# Mutating a nanobody against an alphaproteobacterial E2/UBC family protein

Binding an acidic group next to aromatic side chains poses a chemical problem: a carboxylate shielded from water needs hydrogen-bond partners, whereas rings need nonpolar cover. This E2/UBC family protein from Alphaproteobacteria presents such a site. All structures and changes in binding here come from computation, not measurement.

Target: MTIGSISLPSGWSRAATSIRFLVPTGYPFAAPECFWADNDLMLEGGRMPCNAGNNNIIPETAEPGLWFSWHVQAWNPNRDTLSSWMNTIADRLRRLQ

Starting nanobody: QVQLVETGGGLVQAGGSLRLSCAASGSTSSLFTMGWFRQAPGKEREFVATILRRSGSTYYADSVKGRFTISRDNGKNMVYLQMHSLKPEDTAIYYCAADEMFRLATADEYAYWGQGTQVTVSS

Computed backbone of the complex, before any changes:
Amino acid sequence: MTIGSISLPSGWSRAATSIRFLVPTGYPFAAPECFWADNDLMLEGGRMPCNAGNNNIIPETAEPGLWFSWHVQAWNPNRDTLSSWMNTIADRLRRLQ
Amino acid sequence: QVQLVETGGGLVQAGGSLRLSCAASGSTSSLFTMGWFRQAPGKEREFVATILRRSGSTYYADSVKGRFTISRDNGKNMVYLQMHSLKPEDTAIYYCAADEMFRLATADEYAYWGQGTQVTVSS
């Protein structure tokens, strides 16, 4: 389980969120495909983001999180890293969807 | 509006092998996670294995690791559990489960369940 933090643009209920994700077996040839944000994160007006669900228990913990299904369309195992994955998560969260 | 149907259960001698199949039908494109649980008489439902449909990433209970293999065929909407080196302790009803979100070992979190198939391992 890897933990990070991301600043959020206007349109979210918070200015930042914690991020957690699993490194898949077979990384870097297997790409990450989901992540968890803070459980109470929502879009402005209390809307749930697309392809997400809250109260999802984060693996190896008892903590709930806001789970997102997200993947890189053209993952390149010779170039993409966990740092580039974090940038992709940030791109997802810049979308107010 | 997902239906799951398990097949392949039966009676097998200890040390034997068995392959379970789970056919999914309905709104299957929404499924993220599929897995297997089992329940022996007088026990709670126990996690066996989980597979993520997109990546094929797998997770196993310690008690079956190295003996059981979960796999999927998304084109046929199938998930399989290949069981080797079976022990009497593996005797249980085996259930296929599925969910639209990431799930692991917590049975109560899975939205969709099959009716189960009996596996009996004789000593």

Numbering is sequential along each chain rather than by an antibody scheme. Initially, the binder's CDR2 meets target Glu33 and His71, while CDR1 and CDR3 share target Trp67. Each variant is made from, and compared with, the best design so far, called the baseline.

## S55R

When S55R is introduced into CDR2, predicted binding declines. Binder Ser55 hydrogen-bonds to target Glu33. Arginine might seem a natural partner for a carboxylate, but the variant has no reliable modelled pose, so its contacts cannot explain the decline.

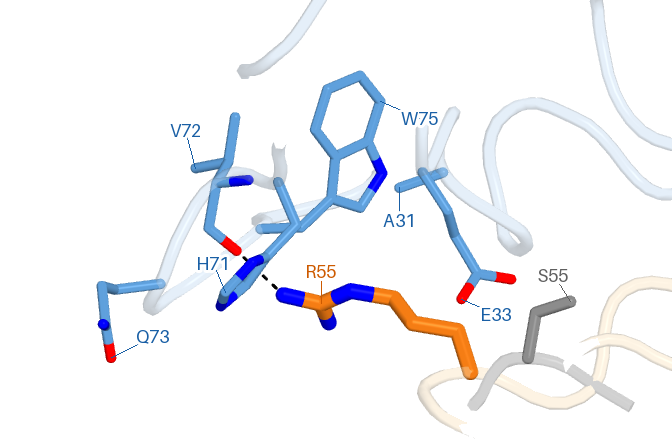
S55R is shown near target Glu33 and His71, with the old side chain gray, the new one orange and target residues blue. These views use one predicted model apiece and draw its polar contacts as dashes; the text goes by what most predictions agree on, which may be fewer bonds.

## F102L/L104I

It would seem that F102L/L104I, in CDR3, leaves predicted affinity far lower. Binder Phe102 lies against target Leu22, Trp36, Pro59 and Trp67, while binder Leu104 only grazes that proline. The variant cannot be placed with confidence. Losing the ring is a plausible cause, although the mutations are not separated.

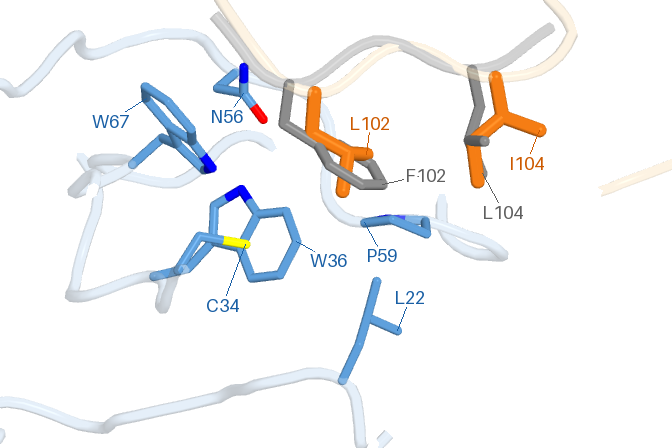
F102L/L104I is shown with target Leu22, Trp36, Pro59 and Trp67.

## R54Y

R54Y renders the binder much stickier in the model and becomes the baseline. In CDR2, Arg54 rests on target His71. Tyr54 keeps that contact, lies against target Glu33 and hydrogen-bonds to it through the backbone. The rigid ring may seat the loop so that its main chain reaches the acid.

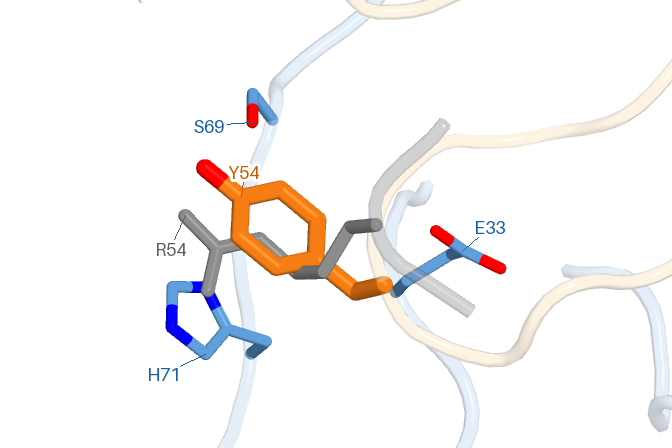
R54Y is shown with target Glu33, Ser69 and His71.

## F32Y

The F32Y complex is predicted to be looser than the baseline. In CDR1, Phe32 covers target Glu33, Cys34 and Trp67. Tyr32 adds hydrogen bonds to the glutamate's side chain and backbone but loses the cysteine. The new bonds may not repay the cost of stripping water from a hydroxyl and disturbing nonpolar packing.

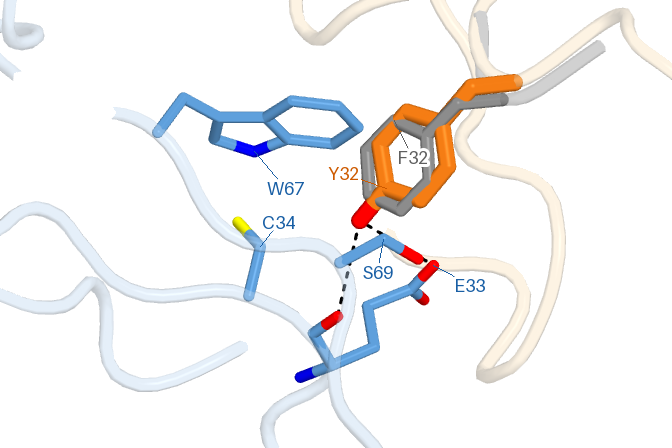
F32Y is shown with target Glu33, Cys34, Trp67 and Ser69.

## E109D

With E109D in CDR3, predicted binding holds about steady, and the baseline stays. Binder Glu109 only brushes target Ile57, and the shorter aspartate has no lasting contact, suggesting that this touch contributes little.

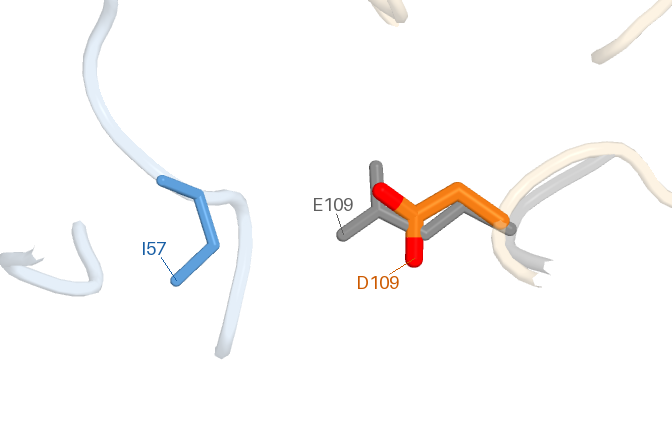
E109D is shown with target Ile57.

## Y54Q/M101V

Y54Q/M101V appears to leave computed affinity much lower. It removes the binder's ring from target Glu33 and His71 and shortens CDR3 Met101, which lies along target Gly53, Asn56 and Trp67. No dependable pose emerges, and either mutation could be responsible.

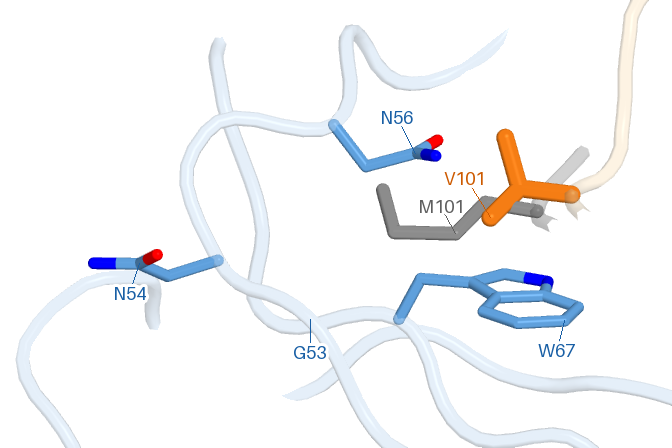
M101V is shown with target Gly53, Asn54, Asn56 and Trp67.

## Y54H

Y54H makes the modelled binder far less sticky. Like the tyrosine, binder His54 touches target Glu33 and His71 and forms the backbone hydrogen bond to the glutamate. The contacts therefore do not explain the loss, though the smaller, more polar ring may pack less effectively.

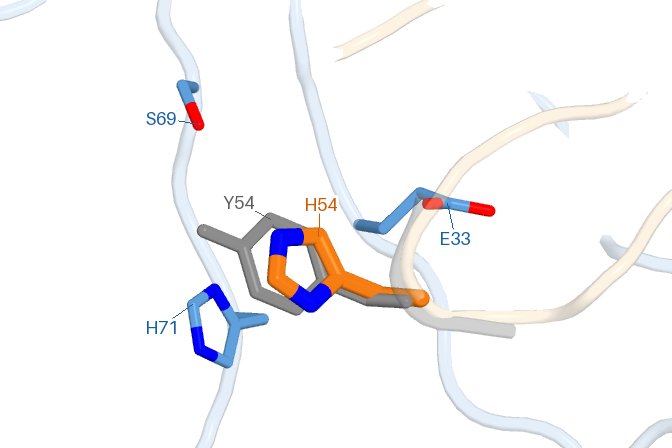
Y54H is shown with target Glu33, Ser69 and His71.

## Y54F/S55N

The Y54F/S55N complex is predicted to be far weaker than the baseline. Binder Tyr54 loses its hydroxyl, and binder Ser55, which bonds to target Glu33 through both side chain and backbone, becomes a bulkier amide. With paired mutations and an uncertain pose, this does not establish that the tyrosine hydroxyl is required.

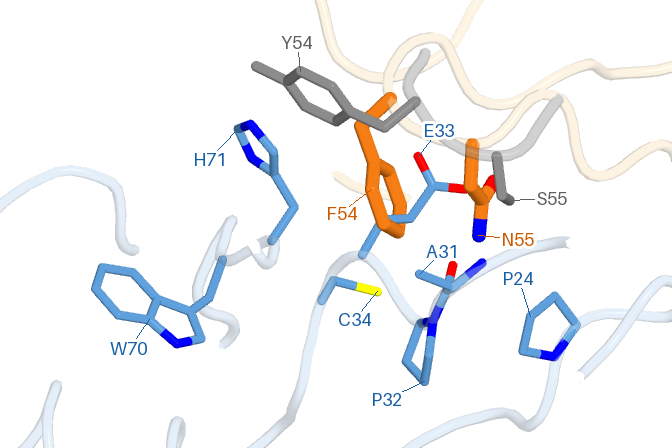
Y54F/S55N is laid onto the earlier design's pose, with target Ala31, Pro32, Glu33 and His71.

## Y54V/S55R

When Y54V/S55R enters the baseline, predicted binding falls sharply. Binder Val54 retains the tyrosine's contacts with target Glu33 and His71. Binder Arg55 replaces the serine's side-chain bond to Glu33 with packing and bonds to the backbone of target Val72. Binder Ser57 also bonds to Glu33, while binder Met101 leaves target Asn56. These contacts do not account for the fall, though valine offers much less surface than tyrosine.

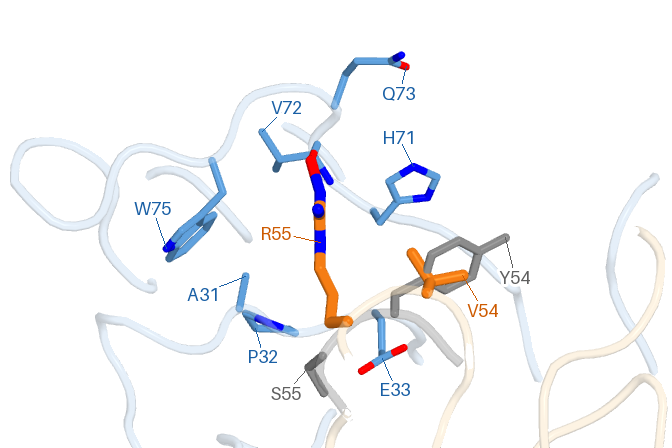
Y54V/S55R is shown with target Ala31, Glu33, His71 and Val72.

## S55R/A107S

S55R/A107S seems to leave predicted affinity higher, and both mutations pass into the baseline. Binder Arg55 gives up the serine's side-chain bond to target Glu33 but keeps the backbone bond, lies along target Ala31 and Glu33, and bonds to the backbone of target Val72. Binder Gly56 and Ser57 add backbone bonds to Glu33. Elsewhere, binder Phe32 gains target Ser69 and binder Met101 loses target Asn56.

CDR3 position 107 has no persistent target contact before or after, but its contribution is not isolated. Arg55 accompanied predicted losses beside Arg54 and Val54, so it may need the neighboring tyrosine.

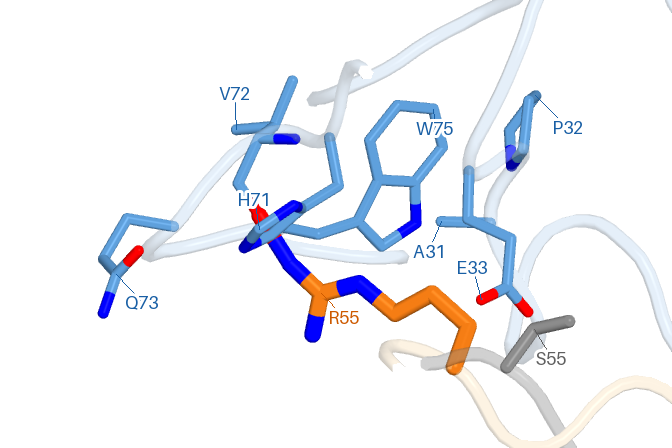
S55R is shown with target Ala31, Glu33, His71 and Val72.

## F102V

F102V renders the binder much less sticky in the prediction. Binder Val102 keeps the backbone bond to target Asn56, still touches target Trp36 and Trp67, and gains target Cys34, but misses target Leu22 and Pro59. Binder Leu104 now meets the proline. As with the leucine-containing variant, a smaller aliphatic group probably underfills this broad hydrophobic patch.

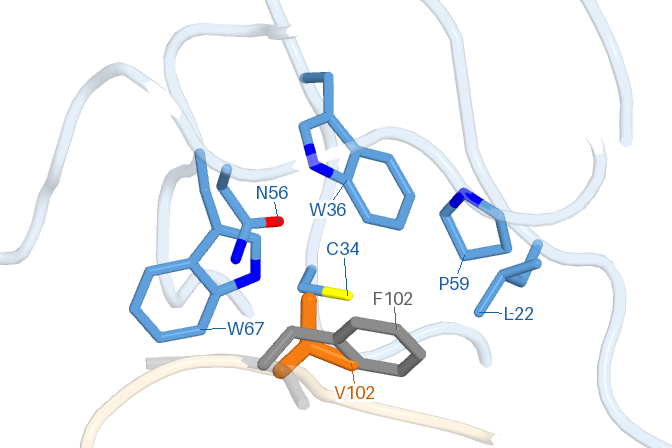
F102V is shown with target Leu22, Cys34, Trp36, Pro59 and Trp67.

## Y54R/E109L

The Y54R/E109L complex is expected to hold far less tightly than the baseline. The binder loses the tyrosine facing target Glu33 and His71, along with the glutamate that skims target Ile57. No trustworthy pose results. Reversing the favorable R54Y is the likelier cause, though Leu109 is untested alone.

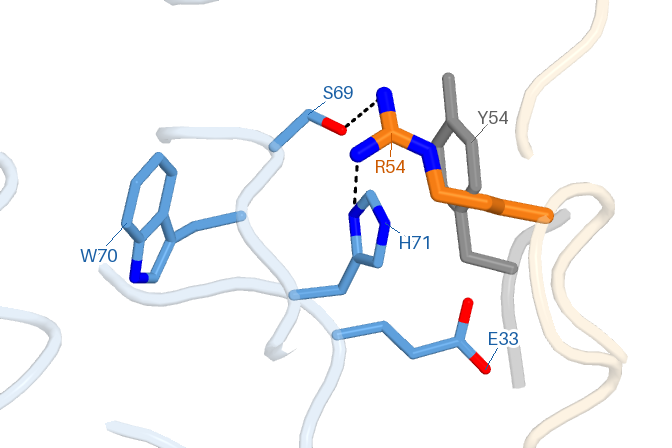
Y54R is shown with target Glu33, Ser69, Trp70 and His71.

## M101Y

On introducing M101Y, predicted binding weakens. Binder Tyr101 keeps the methionine's contacts with target Gly53 and Trp67 and adds target Asn56. Binder Arg103 gains a hydrogen bond to that asparagine, but binder Phe102 loses its backbone bond to it. The stiffer ring may shift CDR3 unfavorably.

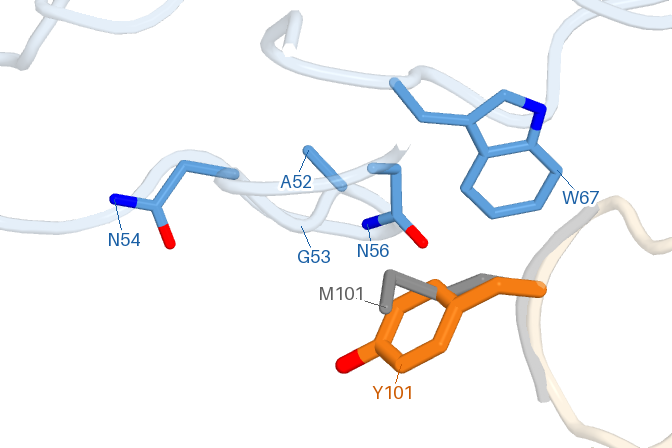
M101Y is shown with target Gly53, Asn56 and Trp67.

## L52Q/E109Y

It appears that L52Q/E109Y lowers computed affinity. In CDR2, Gln52 rests on target Glu33 as the leucine does, without adding a hydrogen bond. Binder Tyr109 turns a marginal touch on target Ile57 into packing. The contacts offer no clear explanation, and neither mutation can be singled out.

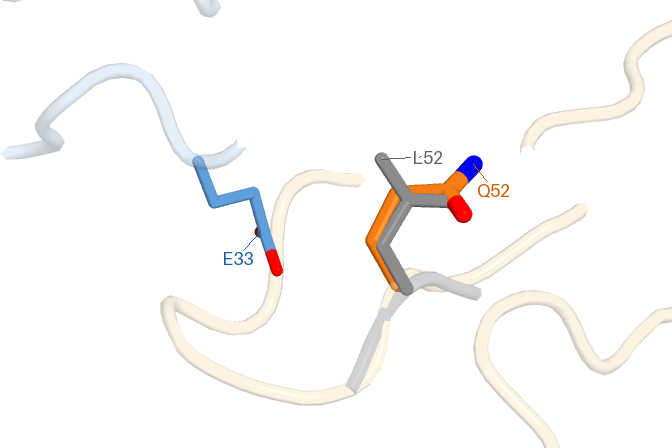
L52Q is shown with target Glu33.

## L52I

L52I leaves the modelled binder far less sticky. Binder Ile52 still touches target Glu33, but binder Arg53 loses its backbone bond to that residue and binder Tyr54 no longer lies against it. Binder Arg55 leaves target Ala31, while binder Phe102 gains target Cys34. Branching closer to the main chain may distort CDR2, making an apparently conservative exchange costly.

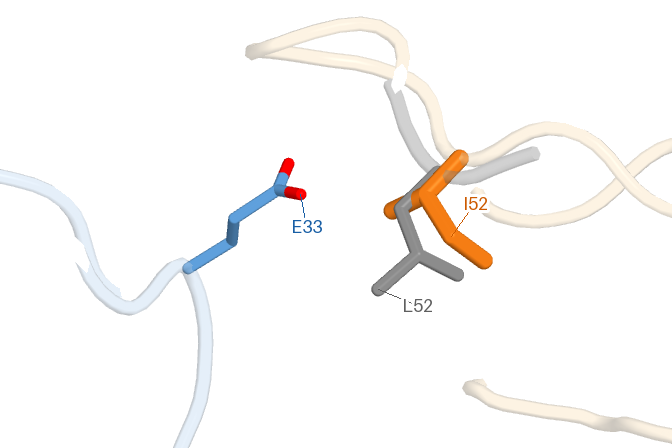
L52I is shown with target Glu33.

## S57N

The S57N complex is predicted to be tighter and becomes the baseline. In CDR2, Ser57 bonds to target Glu33 through both side chain and backbone. Asn57 preserves this, packs against target Pro24 and Glu33, and bonds to the backbone of target Ala31. The longer amide's reach apparently outweighs the loss of binder Tyr54's packing on Glu33.

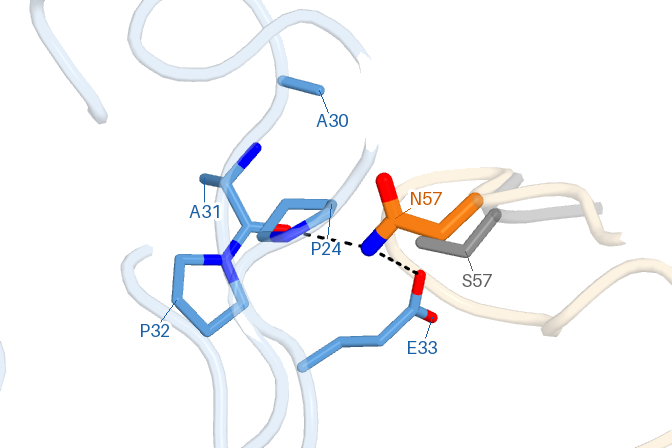
S57N is shown with target Pro24, Ala31 and Glu33.

## The resulting design

The best design carries R54Y/S55R/S57N/A107S. Its interface is modelled with confidence, and its predicted binding far exceeds that of the starting nanobody.

Final sequence: QVQLVETGGGLVQAGGSLRLSCAASGSTSSLFTMGWFRQAPGKEREFVATILRYRGNTYYADSVKGRFTISRDNGKNMVYLQMHSLKPEDTAIYYCAADEMFRLATSDEYAYWGQGTQVTVSS

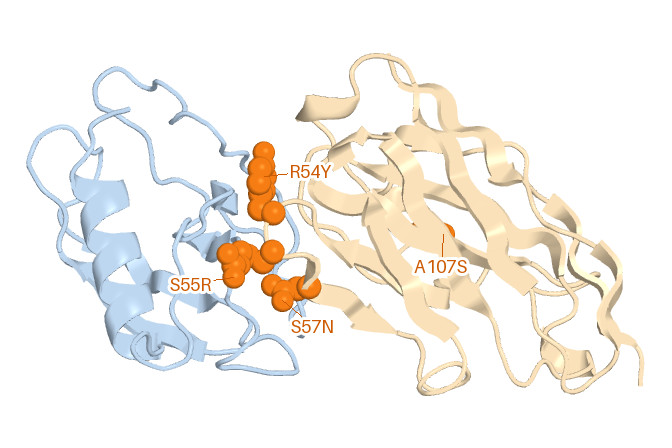
The whole complex is shown with the target pale blue, the binder pale orange and side chains that differ from the start as orange spheres.

## What the target asks of a binder

The predictions favor surrounding target Glu33 with hydrogen bonds from the backbone of binder residues 53–57, supported by the side chain of binder Asn57. On the binder, they favor leucine at 52, tyrosine at 54 against target His71, and asparagine at 57 reaching target Pro24 and Ala31. Arginine at 55 bonds to the backbone of target Val72, but is favored only in the company of binder Tyr54 and Ser107.

The hydrophobic region around target Trp67 is best served in the models by binder Phe32, flexible Met101 and Phe102, whose ring also covers target Leu22, Trp36 and Pro59. Binder position 109 appears peripheral and tolerates either acid.

The predictions disfavor shrinking binder Phe102, replacing Tyr54, placing isoleucine at 52, or placing tyrosine at 32 or 101. An added hydrogen bond or contact is no assurance of a predicted gain when existing packing or backbone bonds are lost with it.